# Tuning a nanobody against nucleoid-associated protein EIO64_14425

Target, nucleoid-associated protein EIO64_14425 (Terrabacteria group; possibly a single domain): MGYSARRGFTNGSMKMTGAQRQAEMQARIQQMQEQVNAAQEAVEAQEFTASVGGGVVEAKVNGKKEVLAVTIKPEAVDPEDVEMLQDLVVSAVNEALRQAGEAMDKSIEQATGGLDLGAFGL

Starting nanobody: QVQLQESGGGLVQAGGSLRLSCAASGTISKILADGWYRQAPGKERELVAGIGLLDRTAYADSVKSRFTISRDNAKNTVYLQMNSLKPEDTAVYYCAALALGPNISLYWGQGTQVTVSS

Co-folded model of the target and the binder:
């Protein structure tokens, strides 16, 4: 209450809608917060899997970026070349984590509606 | 908490160029969107350019093709390249950031003056 109404009869130098603009912006941010929270929770519950070495090493992670499992086939294990196995595990885990990050970013962007910054005008 | 620091404003002749920078500092959360706004004397603040989480951009019609927004995530910095400047571009330019944290929050810089002389 108590706005200088720029659209009414108040001269243009008075801030007729400043507090109303702030309230509308806060309400939109709150609505966006709820949608983003839901999007994050949905992706956090998903699992992401990557395989390397033609399938001899597989990693599974969740959307919280926790590693859930690493599966190694016996043909990937050479006791005289441990470095190769290490490289395969790192590659599988990093790819699974990349997929999880991409899914999270896409989900958040969809929840924000492709964000139109014009709606945050003052 | 995020603090925004603008730089790069100043006096330039019509037809010239300026590059504005907006550096974010503090507890840096994921930035959902960044924007540049401007406010000329006696006018309302207006959106000039915005950039979203996946680098989608939007521009006001009055600056399209002359201004370019970009972001360097490694430096937490957003840029506004302003070419072919006109006297009507004279304004205080503000950067804004929509940050994801415990709550989504909108942050503003203090503003930097751009003056384009004829």

The site spans two helical stretches of the target, around Met25 to Gln40 and Met104 to Gly113, and a largely hydrophobic tail from Leu115 onward. Initially, the binder's CDR3 lies against the first stretch, CDR2 meets the second, and framework residues touch the tail. CDR1 reaches both the second stretch and the tail.

Every structure and binding effect here is computed rather than measured. Mutations are always in the binder, and numbering is sequential along each chain.

## Candidate 1

Ala33 to Met (CDR1), Asp55 to Gly (CDR2) and Asn103 to Arg (CDR3) are together predicted to strengthen binding. Ala33 reached only target Leu117, whereas the longer, flexible Met also meets Leu115 and Phe120. Positions 55 and 103 make little contact before or after, so better hydrophobic packing is a plausible cause, though not an isolated one. This becomes the running best.

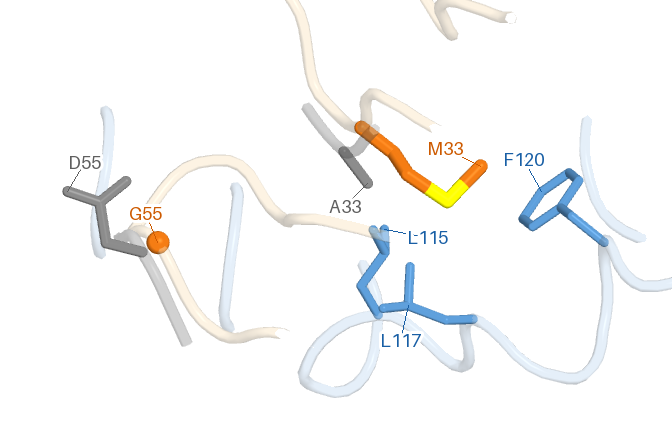
Ala33 to Met and Asp55 to Gly with target Leu115, Leu117 and Phe120; old side chains are gray, new ones orange and target residues blue. Here and below, any dashes link polar atoms that lie close in one sampled model; only those that persist from model to model count as bonds in the text.

## Candidate 2

With Leu32 to Tyr (CDR1), plus Leu100 to Ile and Arg103 to His (CDR3), the design comes out far behind in the prediction. The original residues only grazed the target, and the variant has no reliable modelled placement, so contacts cannot explain the drop. The running best stands.

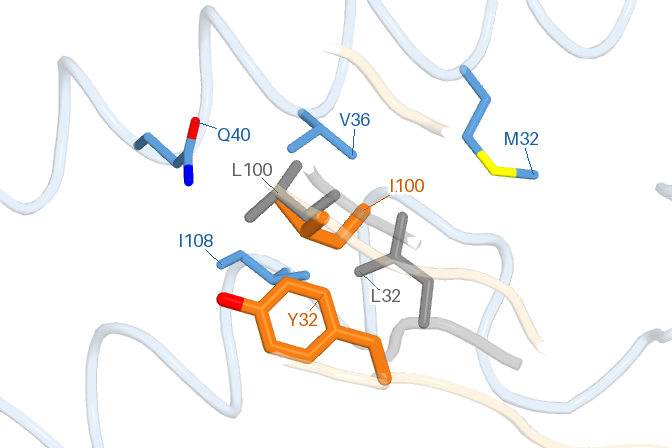
Leu32 to Tyr and Leu100 to Ile with target Met32, Val36, Gln40 and Ile108.

## Candidate 3

Leu54 to Ala (CDR2), with Arg103 to Leu and Ile104 to Val (CDR3), is disfavored by the calculation. Ala gives up leucine's packing against target Asp105, Lys106 and Glu109. Val keeps the backbone hydrogen bond to target Gln33 but falls short of Val36, while position 103 stays peripheral. Shortening two packed side chains probably explains the loss, and the set is dropped.

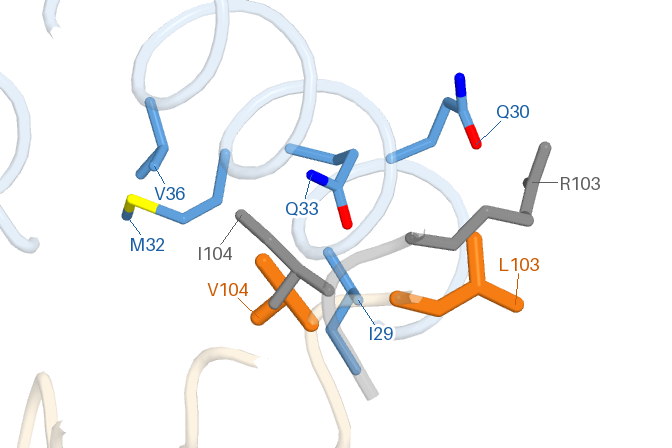
Ile104 to Val and Arg103 to Leu with target Ile29, Gln30, Met32, Gln33 and Val36.

## Candidate 4

Gly52 to Arg in CDR2 is expected to give a stronger binder. Gly merely brushed target Leu115. Arg lies against target Glu109, forms a salt bridge with it, and hydrogen-bonds to Thr112 and the backbones of Thr112 and Leu115. Its long reach and branched, positive tip seem well suited to this cluster of acceptors. Although binder Glu44 loses its salt bridge to target Arg21, this is the new running best.

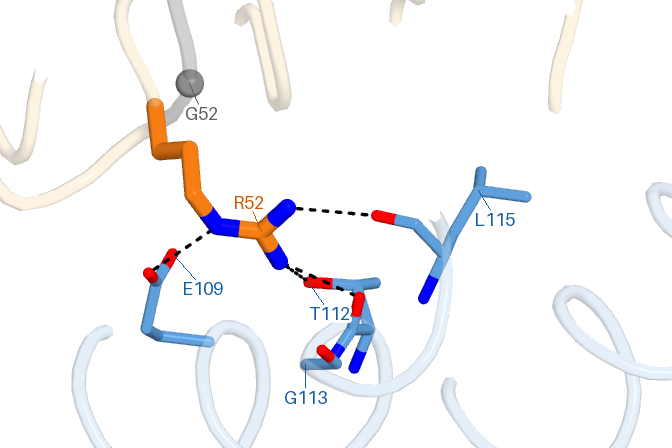
Gly52 to Arg with target Glu109, Thr112, Gly113 and Leu115.

## Candidate 5

The calculation strongly disfavors Arg52 to Tyr and Leu53 to Phe (CDR2) combined with Leu106 to Ser (CDR3). Tyr keeps the hydrogen bond to target Leu115 and touches Leu117, but loses Glu109 and Thr112. Phe meets target Asp105 and Ile108 as Leu did, while the small, polar Ser abandons Phe120. Either loss could matter, and nothing is kept.

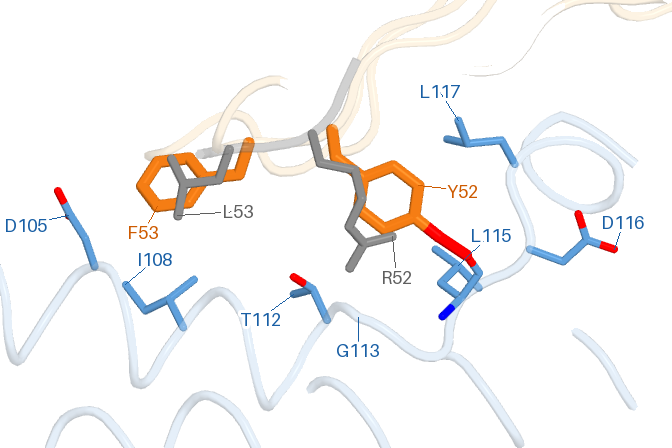
Arg52 to Tyr and Leu53 to Phe with target Asp105, Ile108, Thr112, Gly113 and Leu115 to Leu117.

## Candidate 6

Leu54 to Phe in CDR2 is predicted to weaken binding sharply. Phe still packs against target Asp105, Lys106 and Glu109, but contacts shift elsewhere: binder Leu53 loses target Asp105, and binder Lys30 loses Ile108. The rigid ring may disturb the fit, though these shifts hardly explain so large a drop. Leu stays.

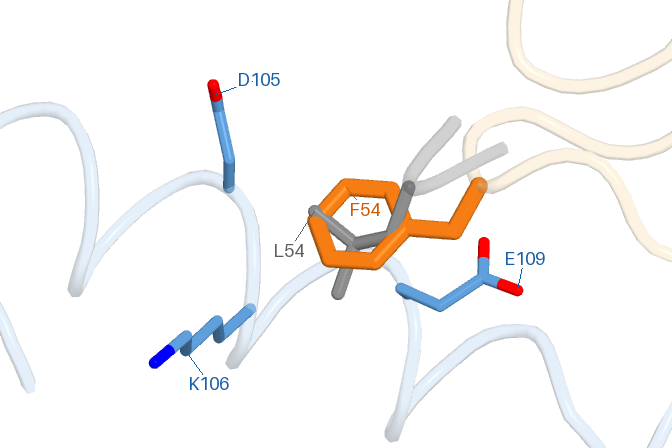
Leu54 to Phe with target Asp105, Lys106 and Glu109.

## Candidate 7

Arg56 to Glu in CDR2 leaves the prediction essentially unchanged. Arg56 has no persistent contact in the running best, and Glu puts a negative charge near target Glu109. Any repulsion appears mild, perhaps because the side chain can turn toward solvent. Arg is retained.

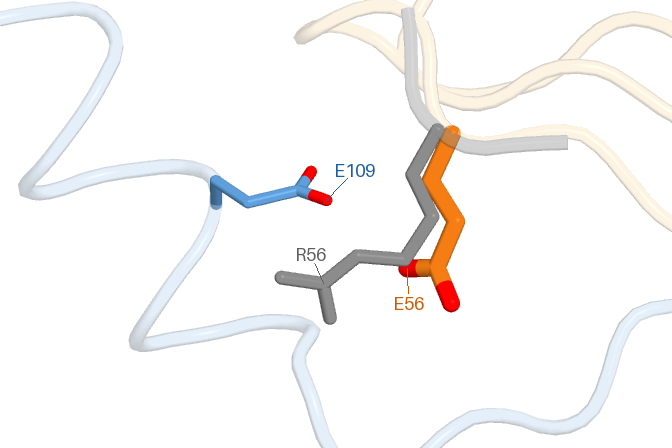
Arg56 to Glu with target Glu109.

## Candidate 8

Leu100 to Ala in CDR3 is expected to make a much weaker binder. Leu only skims target Val36, Gln40 and Ile108, and Ala loses even that. Farther off, binder Tyr37 loses its packing on target Gly121, and binder Trp108 on Phe120. Leu100 may help seat the loop in a way its light contacts do not reveal, and it stays.

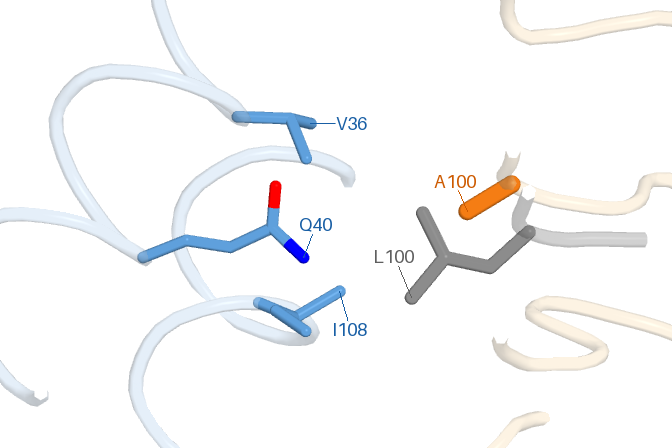
Leu100 to Ala with target Val36, Gln40 and Ile108.

## Candidate 9

Met33 to Asn (CDR1), Leu53 to Tyr (CDR2) and Ile104 to His (CDR3) fall far behind in the prediction. No trustworthy arrangement of the complex emerges. The original residues packed against the target's tail, Ile108 and the Ile29 to Val36 surface, respectively, so more polar replacements plausibly fit poorly. The running best is unchanged.

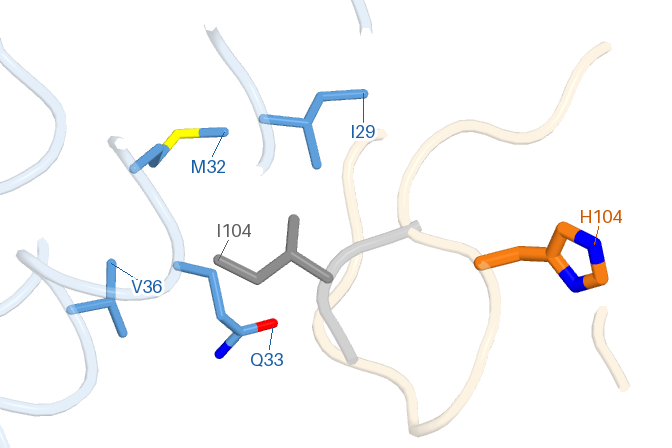
Ile104 to His, laid onto the earlier design's pose, with target Ile29, Met32, Gln33 and Val36.

## Candidate 10

Asp34 to Glu (CDR1), Ala58 to Thr (CDR2) and Ser105 to Gly (CDR3) come out ahead in the prediction. None of the old residues held a steady contact. Glu34 and Thr58 now brush target Leu117, while Gly105 remains out of contact. Such small changes do not explain the gain, but all three enter the running best.

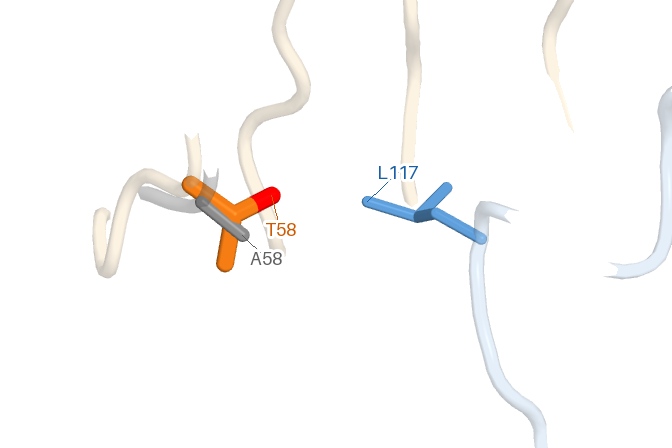
Ala58 to Thr with target Leu117.

## Candidate 11

Leu54 to Lys (CDR2), with Pro102 to Lys and Arg103 to Asn (CDR3), is heavily disfavored by the calculation. The model cannot place this variant with confidence. Leu54 packed beside target Lys106, where another positive charge might be unwelcome, and Arg103 hydrogen-bonded to target Gln30. The cause is unresolved, and the set is discarded.

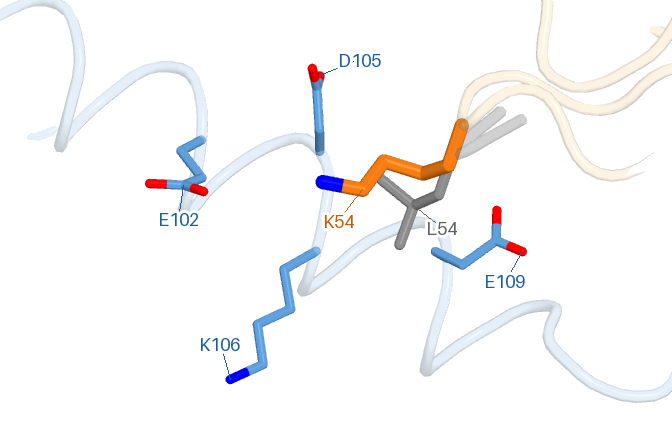
Leu54 to Lys with target Glu102, Asp105, Lys106 and Glu109.

## Candidate 12

Three CDR3 mutations, Leu100 to Met, Pro102 to Lys and Ile104 to Tyr, are predicted to weaken binding greatly. Met100 still touches the target only lightly, and Lys102 loses proline's faint contact with Gln33. Tyr104 retains target Gln33 and Val36 but loses Ile29, Met32 and the backbone hydrogen bond, suggesting that a ring sits poorly there. None is carried forward.

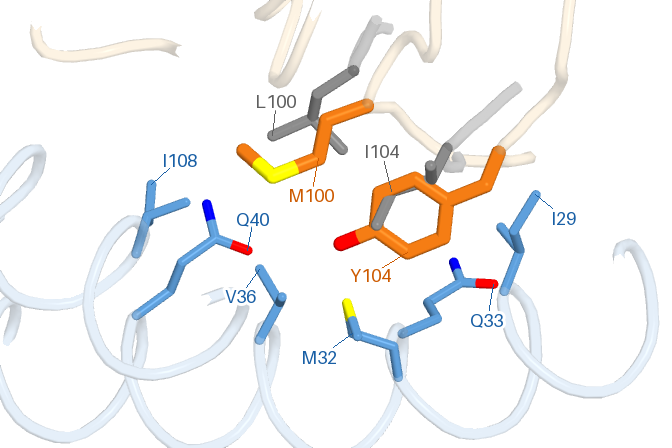
Ile104 to Tyr and Leu100 to Met with target Ile29, Met32, Gln33, Val36, Gln40 and Ile108.

## Candidate 13

A far weaker binder is expected from Arg52 to Lys (CDR2) with Leu98 to Ser and Leu106 to Val (CDR3). Lys still lies against target Glu109 but loses the salt bridge and hydrogen bonds, so charge alone does not reproduce arginine's contacts. Ser98 gives up target Ile29 and Met32, although it and Val106 still reach Phe120. Polar and hydrophobic losses probably both contribute, and the running best holds.

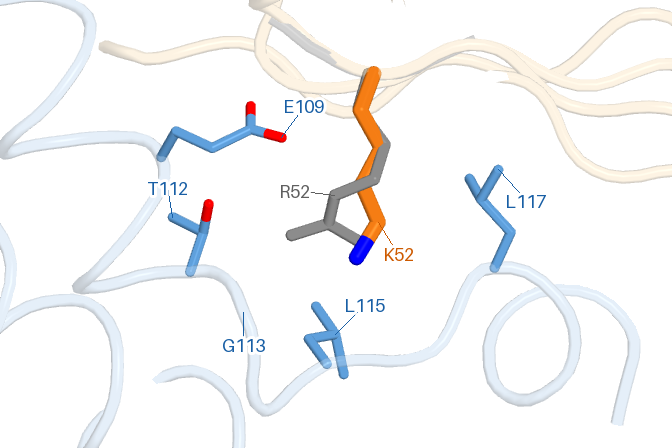
Arg52 to Lys with target Glu109, Thr112, Gly113, Leu115 and Leu117.

## Candidate 14

Ser29 to Phe (CDR1), Arg56 to Ser (CDR2) and Pro102 to Asp (CDR3) come out about level in the prediction. Phe29 gains glancing contact with target Gln40 and Ile108, and Asp102 skims Gln33 as Pro did. Ser56 removes a salt bridge to target Glu109 that the running best now shows, again suggesting that Arg56 is dispensable. The set is not adopted.

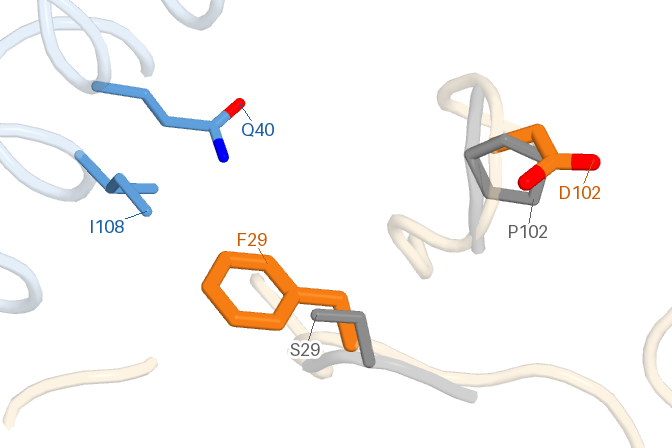
Ser29 to Phe and Pro102 to Asp with target Gln40 and Ile108.

## Candidate 15

The calculation is indifferent to Ala99 to Ile, Pro102 to Ile and Arg103 to Gly, all in CDR3. Position 99 stays out of contact, Ile102 leaves target Gln33, and Gly103 loses the hydrogen bond to target Gln30. That bond seems to matter little, unless binder Leu98's new packing on target Leu115 compensates. The running best remains.

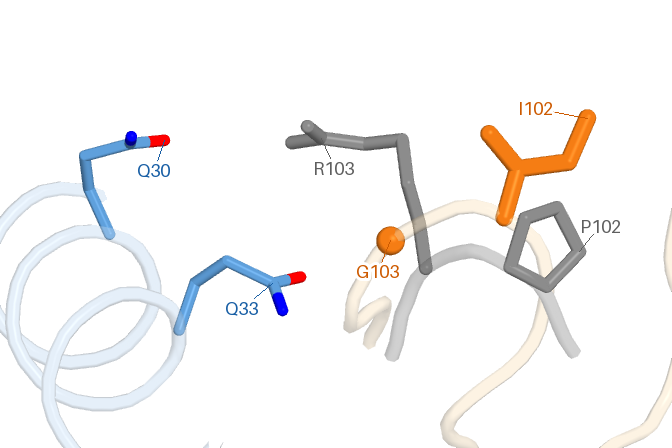
Arg103 to Gly and Pro102 to Ile with target Gln30 and Gln33.

## Candidate 16

Thr57 to Ile in CDR2 makes no appreciable difference to predicted binding. Neither side chain engages the target steadily, so the added hydrophobicity presumably finds no partner. Thr stays.

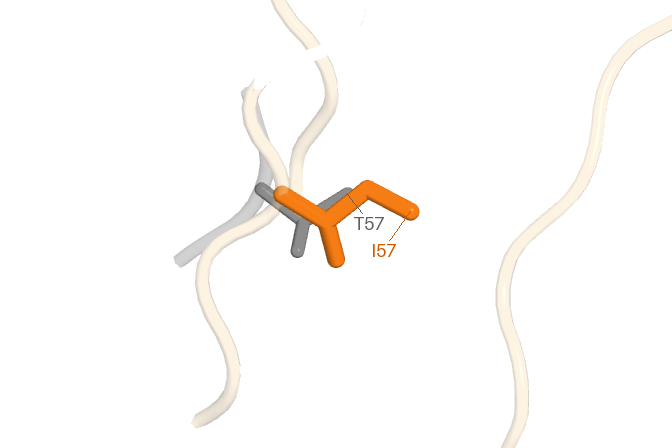
Thr57 to Ile, with no target residue close enough to draw.

## What the target wants from a binder

The overall best is candidate 10, which also carries the mutations of candidates 1 and 4. It comes out far ahead of the start in the prediction, with moderate confidence in the modelled interface.

Final nanobody: QVQLQESGGGLVQAGGSLRLSCAASGTISKILMEGWYRQAPGKERELVAGIRLLGRTTYADSVKSRFTISRDNAKNTVYLQMNSLKPEDTAVYYCAALALGPRIGLYWGQGTQVTVSS

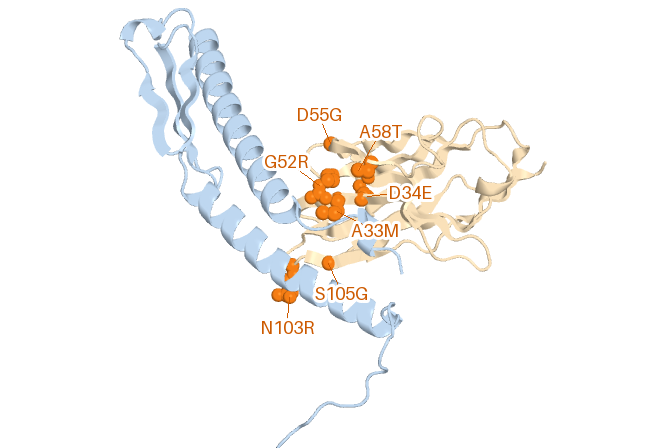
The final complex, with the target pale blue, the binder pale orange and side chains that differ from the start as orange spheres.

The predictions favor Arg at binder position 52, joining target Glu109 to Thr112 and Leu115. Around it, the model uses aliphatic side chains: Met33 and Leu106 against the target's tail, Leu98 and Ile104 against the Ile29 to Val36 surface, and Leu53 and Leu54 along the Asp105 to Glu109 helix. Binder Lys30 pairs with target Asp105, and framework Tyr37, Leu47 and Trp108 cradle the tail, though these were never mutated.

The clearest things to avoid are Phe at binder position 54 and Ala at 100, each strongly disfavored on its own. Combined mutations also argue, less directly, against replacing Arg52, making the packed residues smaller or more polar, or putting a ring at 104. Positions 56 and 57 look tolerant, as do 29, 99, 102 and 103 in some combinations, but a lightly touching residue such as Leu100 can still matter greatly in the prediction.